Designing an antibody Fv against a Clostridium protein

The target was an immunoglobulin-like domain-containing protein from Clostridium, possibly one domain of a longer chain. Its site was made almost entirely of loops.

Target sequence: MSNVPEKEAPVISGVKDVNLNINDKFNPLDGVSASDKTDGDLTSKIKVTGTVDTSKAGTYKLTYEVSNSKGVKTTKTCTVTVGTPAQNDTYDPSKVYNGGDKVVYNGKQYLCKWWVQGQAPGTTDAWQAL

Starting Fv, with variable domains VH and VL: VH: DVQLQESGPSLVKPSQTLSLTCSVTGDSVSSGLWSWIRKFPGNRLEYMGFVNPGGIAFYNPSLKSRISITRDTSKNQYYLDLNSVTTEDTATYYCANLYLDYWGQGTLVTVSA VL: DIVLTQSPATLSVTPGNSVSLSCRASQSLFSVLHWYQQKSHESPRLLIKYASTLVSGIPSRFSGSGSGTDFTLSINSVETEDFGMYFCQQGLKFPLTFGGGTKLEIK

Computed backbone of the complex, before any changes:
């Protein structure tokens, strides 16, 4: 594959991962724009593939694509998560945790059973897997 | 077998800084949480704070910005500094480990003019 | 801060009798409540951890019970060596707090 750079490709701005509650309204083009040095504003030319069912918890992928008049294509992707957990504070070893606190550590949720500092879930009985 | 021993002055004047040392044997100051507790006349106990393995200290809010807990891992010691003392800081001061199952013998510090 | 209220403040007992000491918390501790003994001129000694677990080396005449906000330390057949102060301590939330103590004294 040649490493000769394309001189001008369109730029897609505003594509980002999104977290939604169940049944939130969602428009994939909100806040998304595209521009090109030659063709100017290409926002109306963006094609989005993928669907998000906001009534079902899960992760969904969207792909944004735009081409300029010279046939140069730009692609961006994002993940839309529906049914985001209400509190997903990741375990922070610099914090004091008290009984009743909850954390996420290595993809699992834990309940703090008593005061602890600096001891991660799985290394002390102070944490109960949920 | 863990042992802790407090040392420092027994008399401090008001407005000065109370400074105490805890010498630890049988365990490393760098591998645990190490506490200061005090017992007032009348038998009231107050947990003052601790220093963690990374040298970061956490304090009882009742002591606000007056307290500092530090350590010297090369000497296997940790320290209490209590600033701007008054007669109300007269107490027996104890060092102790995380689980409060190993205590020093305590040292009485009197704050008096 | 979690407030621990111990009662009675002083308990007079003849050796050989049994006693119960109360500790009440301002909020639920579940079972994260510990008991200490402190004799004159000594450091506190941990007796019971997590409400009911007897610490190794502590005589079996000591026992703990309770959960939530109400906790009891019981001493079966008090011995002369048991006289002194008894403190409860909560480990649920920082900063750790102690009860005001119960003095166990000879009648």
């Amino acid at each position: 594959m040649s490493n000769v750079p394309e001189k001008e490709a369109p730029v897609i701005s505003g594509v980002k991962d999104v977290n939604l509650n169940i049944n939130d309204k969602f428009n994939p083009l909100d806040g998304v724009s595209a521009s090109d040095k030659t063709d100017g504003d290409l926002t109306s030319k963006i094609k989005v593939t993928g669907t998000v069912d906001t009534s079902k918890a899960g992760t969904y992928k969207l792909t944004y694509e735009v081409s300029n008049s010279k046939g140069v294509k730009t692609t961006k992707t994002c993940t839309v998560t529906v049914g985001t957990p209400a509190q997903n504070d990741t375990y922070d070893p610099s914090k004091v945790y008290n009984g009743g606190d909850k954390v996420v550590y290595n993809g699992k949720q834990y309940l703090c059973k008593w005061w602890v500092q600096g001891q991660a879930p799985g290394t002390t009985d102070a944490w109960q897997a949920l | 077998d863990v042992q802790l021993q407090e040392s420092g002055p027994s008399l401090v004047k008001p407005s000065q800084t109370l400074s105490l040392t805890c010498s630890v044997t049988g365990d490393s100051v760098s591998s645990g949480l190490w506490s200061w507790i005090r017992k007032f006349p009348g038998n009231r106990l107050e947990y003052m704070g601790f220093v963690n393995p990374g040298g970061i200290a956490f304090y009882n809010p009742s002591l606000k910005s007056r307290i500092s807990i530090t350590r010297d891992t090369s000497k296997n010691q940790y320290y209490l500094d209590l600033n701007s003392v008054t007669t109300e800081d007269t107490a027996t001061y104890y060092c102790a480990n995380l689980y409060l199952d190993y205590w020093g013998q305590g040292t009485l510090v009197t704050v008096s003019a | 801060d979690i407030v621990l209220t111990q009662s009675p403040a002083t308990l007079s007992v003849t050796p050989g009798n049994s006693v119960s000491l109360s500790c009440r918390a301002s909020q639920s501790l579940f079972s994260v409540l510990h008991w200490y003994q402190q004799k004159s001129h000594e450091s506190p000694r941990l007796l019971i951890k997590y409400a009911s677990t007897l610490v190794s080396g502590i005589p079996s005449r000591f026992s703990g019970s309770g959960s939530g906000t109400d906790f009891t330390l019981s001493i079966n057949s008090v011995e002369t060596e048991d006289f002194g102060m008894y403190f409860c301590q909560q480990g649920l939330k920082f900063p750790l707090t102690f009860g005001g103590g119960t003095k166990l004294e000879i009648k």

The site comprised target loop residues S94, V96, N98, G99, K113, W114, W115, Q117 and Q119, plus G100 in a strand. Numbering runs sequentially along each chain rather than by an antibody scheme, and binder residues carry the prefix VH or VL. All structures and outcomes were computed, not measured, so real binding may differ. Each step was compared with the baseline, the best design up to that point.

1. The predicted effect of VH F58→L was negative. In CDR-H2, the phenylalanine had rested against target V96 and Q117. Leucine kept the hydrophobic character but gave up the flat ring, and the variant could not be placed on the target reliably. A broad face may be needed to span both residues.

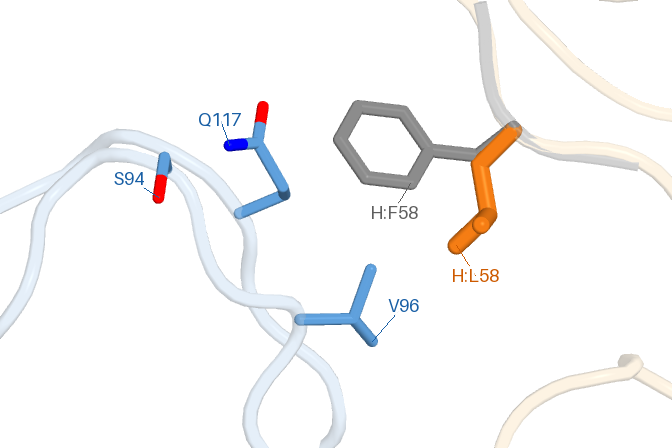
VH F58→L near target S94, V96 and Q117, overlaid on the earlier pose, with the old side chain gray, the new one orange and target residues blue. Each close-up shows one of several predicted models, with close polar atoms joined by dashes; the discussion ignores those that don't recur across predictions.

2. VH F58→W also scored below the baseline. Tryptophan offered a larger ring system to target V96 and Q117, yet the binding mode became uncertain. With the smaller leucine also behind, this suggested that size and shape mattered here, beyond aromaticity alone.

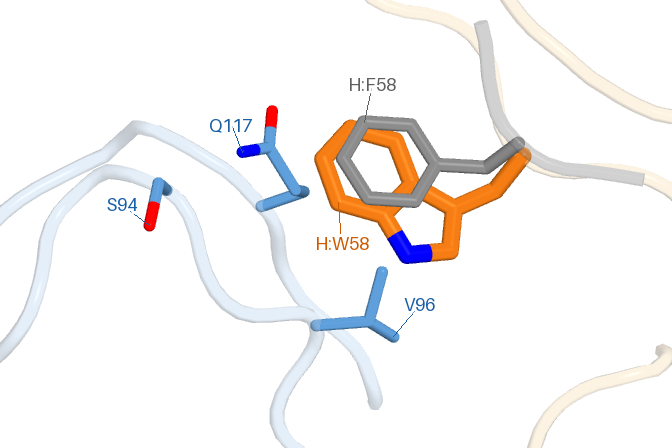
VH F58→W near target S94, V96 and Q117.

3. VH F50→Y / VH F58→I was a far poorer predicted binder. VH F50, also in CDR-H2, had lain against target W115 and Q117. The pair added a hydroxyl there and swapped the ring over target V96 for a branched chain. No dependable complex emerged, and the loss could not be divided between the replacements.

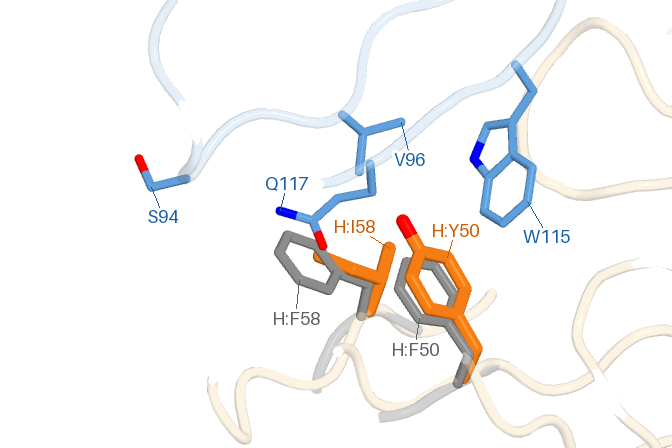
VH F50→Y / VH F58→I near target S94, V96, W115 and Q117, overlaid on the earlier pose.

4. VH N52→D / VH L98→F came out behind in the prediction. VH N52 in CDR-H2 had hydrogen-bonded to target Q117, and VH L98 in CDR-H3 had touched target W115. Aspartate lacks asparagine's donor group, and phenylalanine needs more room than leucine. Either might have disturbed the fit, but the new arrangement was too uncertain to say.

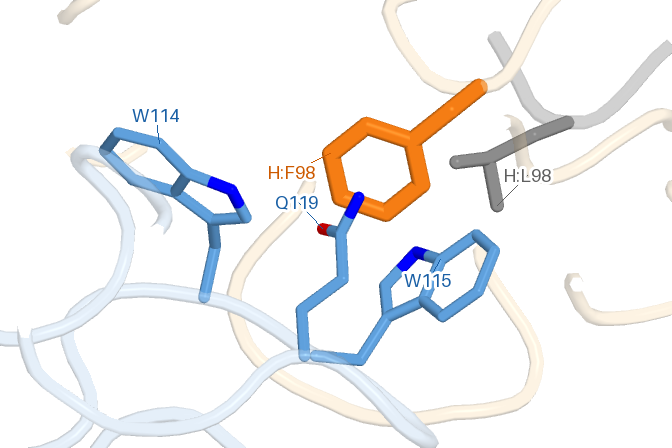
VH L98→F near target W114, W115 and Q119.

5. VH F50→Q / VL Y50→P was expected to hurt. Two rings went at once: one against target W115 and Q117, and one, in CDR-L2, against target W114. Glutamine offers less nonpolar surface, and proline restricts the backbone. Without a trustworthy placement, neither could be singled out.

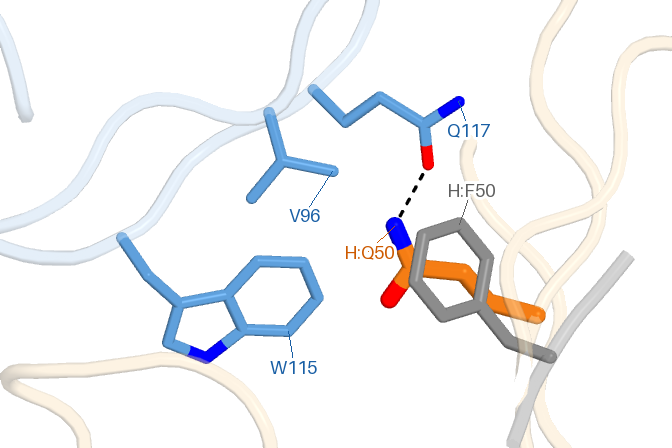
VH F50→Q near target V96, W115 and Q117.

6. VH L98→F / VL F94→V scored far below the baseline. VL F94 in CDR-L3 had covered target V96 while its backbone hydrogen-bonded to target N98. Valine could in principle keep that bond, but would cover less surface. The docking was again unresolved, and the extra bulk beside target W115, shared with step 4, may also have contributed.

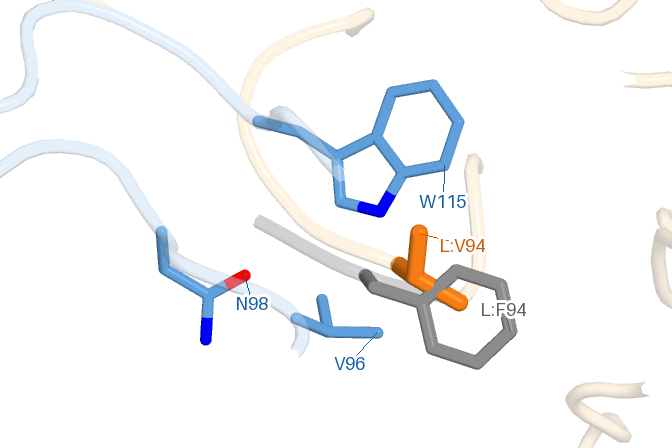
VL F94→V near target V96, N98 and W115, overlaid on the earlier pose.

7. VH Y99→D / VL L92→I left the prediction about level, and the starting design remained the baseline. VH Y99 in CDR-H3 had only grazed target Q119, and aspartate made no lasting contact. In CDR-L3, isoleucine kept leucine's contact with target G99 and its backbone hydrogen bonds to the backbones of target G99 and W115. Such bonds need no particular side chain, which probably explained the tolerance.

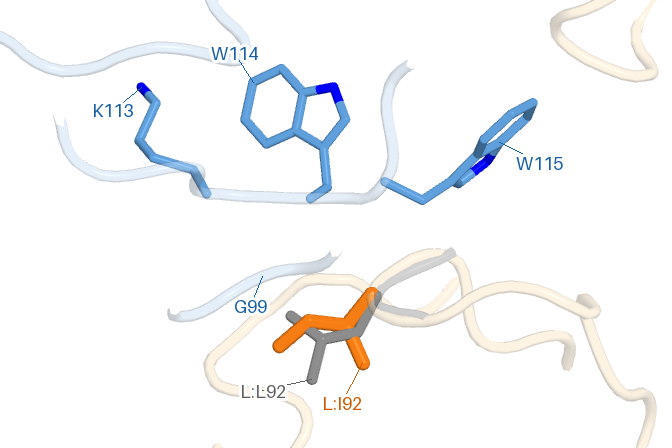
VL L92→I near target G99, K113, W114 and W115.

8. VL L92→Y / VL L96→D came out far ahead in the prediction and became the baseline. Tyrosine retained the backbone bonds and the contact with target G99, reached target K113, and added a hydrogen bond to the backbone of target G100. Also in CDR-L3, aspartate turned a nonpolar contact with target W115 into a hydrogen bond, presumably accepting it from the indole NH. The new interactions apparently outweighed a lost contact between VH L33 and target W115, though their separate shares were unknown.

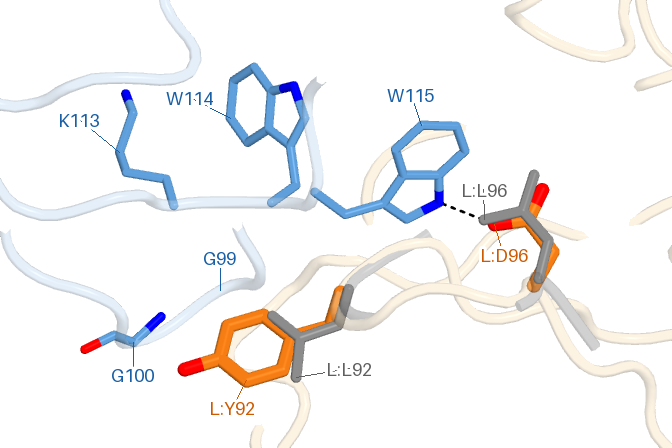
VL L92→Y / VL L96→D near target G99, G100, K113, W114 and W115.

9. VH I56→R was a better predicted binder and was carried forward. The CDR-H2 isoleucine had made no consistent contact with the target. Arginine lay against target S94 and hydrogen-bonded to its backbone. A long side chain ending in donor groups suits a backbone carbonyl, and this lone replacement probably helped by extending the interface.

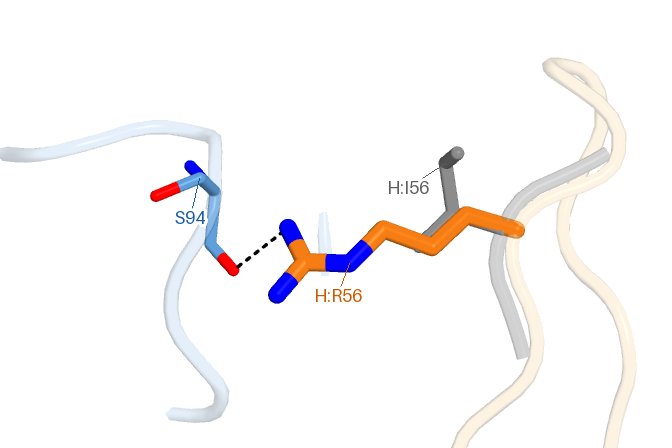
VH I56→R near target S94.

10. For VH Y99→Q / VL Y92→T, the predicted effect was negative. Glutamine gave up the faint contact with target Q119. Threonine preserved the backbone bonds and still touched target G99, but reached neither target K113 nor G100. Since VH Y99 had been replaced with little effect in step 7, the shorter VL side chain was the likelier cause.

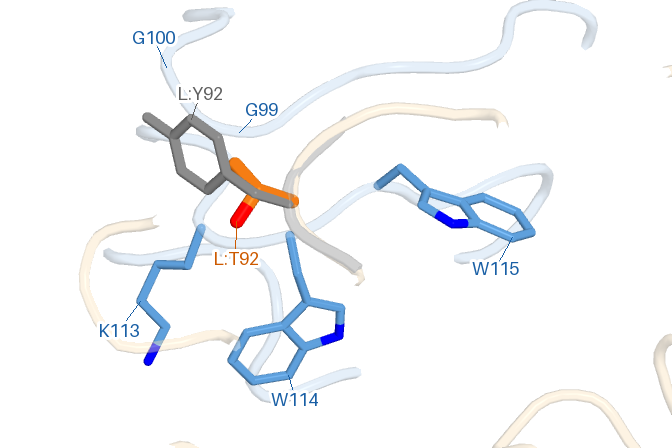
VL Y92→T near target G99, G100, K113, W114 and W115.

11. VH F58→Y / VL V32→M scored below the baseline. Tyrosine kept the contacts with target V96 and Q117, and added hydrogen bonds to Q117 and the backbone of target S94. Methionine in CDR-L1 touched target W114, as valine had. However, VH R56 lost its bond to target S94, and VL Y50 lost contact with target W114. The new side chains may have displaced their neighbours, trading one interaction for another.

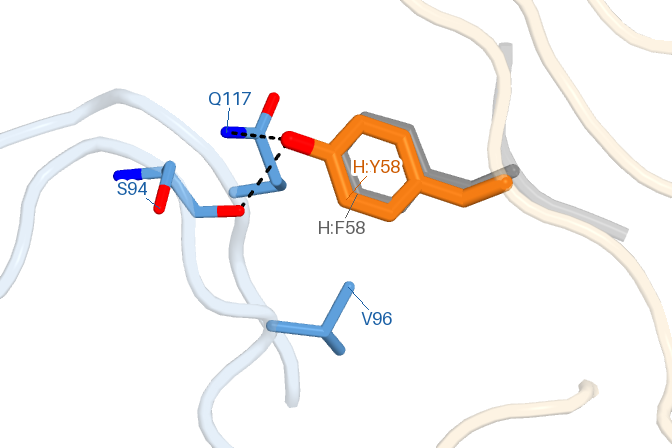
VH F58→Y near target S94, V96 and Q117.

12. VL Y50→D made essentially no difference to the prediction and was not kept. The tyrosine had leaned on target W114, whereas aspartate had no regular partner on the target. That ring contact therefore seemed dispensable in this baseline.

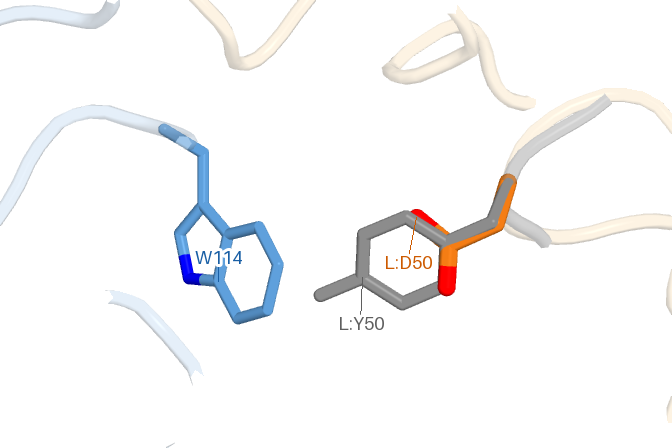
VL Y50→D near target W114.

13. VH L98→N / VL Y50→F was expected to help, and it became the baseline. Asparagine only brushed target W115, where leucine had made fuller contact. Phenylalanine stayed against target W114, without tyrosine's hydroxyl. Neither gained a contact, so the contacts did not explain the improvement, and neither replacement could take the credit alone.

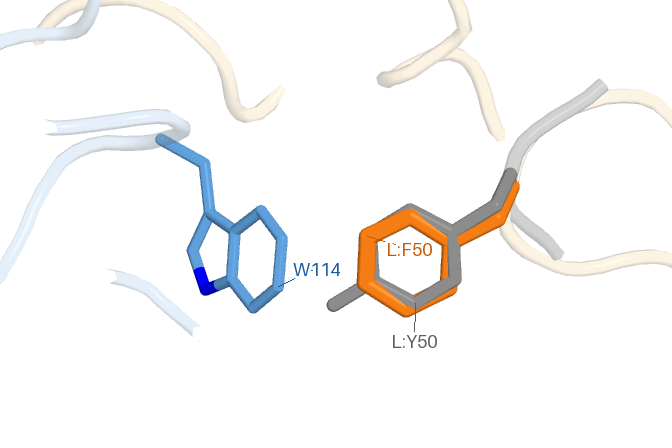
VL Y50→F near target W114.

14. VL F50→V was a poorer predicted binder. Valine did not maintain the ring's contact with target W114. Yet aspartate had lost that contact at no evident cost in step 12, so this could not be the whole explanation. Phenylalanine may have contributed more than tyrosine, or valine may have suited the loop less well than aspartate.

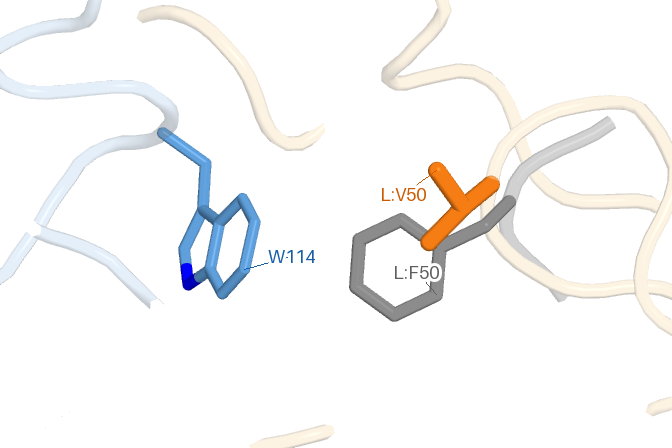
VL F50→V near target W114.

15. The predicted effect of VL D96→F was strongly negative. Aspartate had both touched target W115 and hydrogen-bonded to it. Phenylalanine is bulkier and cannot form that bond, and no convincing complex was obtained. Taken with the earlier leucine, this suggested a preference for a small acceptor, although crowding could not be separated from the lost bond.

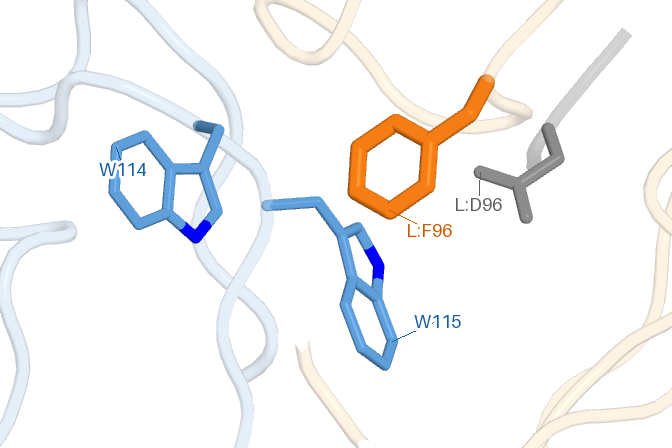
VL D96→F near target W114 and W115.

16. VH F58→V / VL Y92→S came out far behind in the prediction. Valine still touched target V96 but no longer Q117. Serine kept only the backbone bonds to target G99 and W115, losing the close fit against G99 and K113 and the bond to G100. Both smaller side chains left target surface uncovered, so both plausibly contributed.

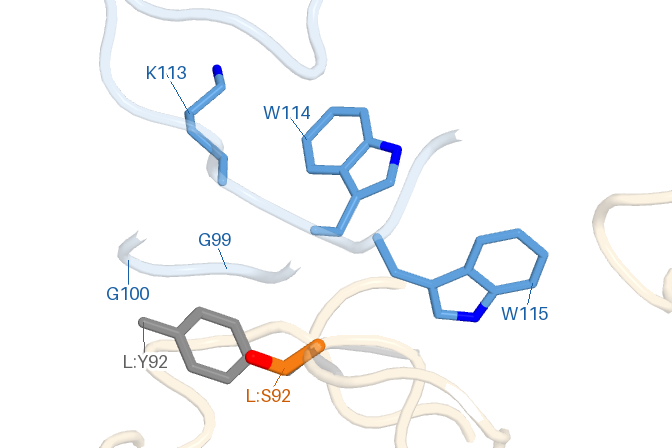
VL Y92→S near target G99, G100, K113, W114 and W115.

The best design overall was that of step 13, carrying VH I56→R / VH L98→N / VL Y50→F / VL L92→Y / VL L96→D. It was a far better predicted binder than the start, and its interface was modelled with confidence.

Final sequence: VH: DVQLQESGPSLVKPSQTLSLTCSVTGDSVSSGLWSWIRKFPGNRLEYMGFVNPGGRAFYNPSLKSRISITRDTSKNQYYLDLNSVTTEDTATYYCANNYLDYWGQGTLVTVSA VL: DIVLTQSPATLSVTPGNSVSLSCRASQSLFSVLHWYQQKSHESPRLLIKFASTLVSGIPSRFSGSGSGTDFTLSINSVETEDFGMYFCQQGYKFPDTFGGGTKLEIK

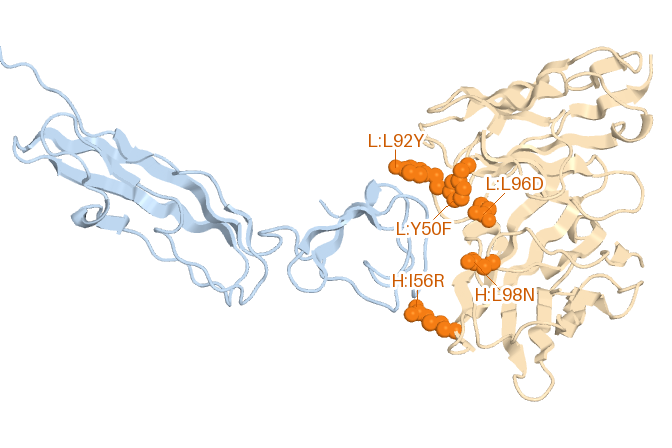
The whole final complex, with the target pale blue, the binder pale orange and side chains that differ from the start as orange spheres.

The predictions favored an interface built around target W115. In the final model, VH L33, VH F50 and VL F94 surrounded it, and VL D96 supplied a small hydrogen-bond acceptor. The backbone of CDR-L3 bonded to target W115, G99 and N98, while tyrosine at VL 92 was long enough to reach target K113 and G100.

Across target V96 and Q117, the predictions favored phenylalanine at VH 58, alongside the retained VH F50, VL F94 and hydrogen-bonding VH N52. They also favored a long donor, arginine, at VH 56 for the backbone of target S94. Target W114 was met by VL V32 and VL F50, although the evidence for needing a ring there was mixed.

The predictions argued against a smaller or larger side chain at VH 58 and against phenylalanine at VL 96. From paired replacements only, they also discouraged short side chains at VL 92, added bulk at VH 98, and new contacts made at the expense of existing ones.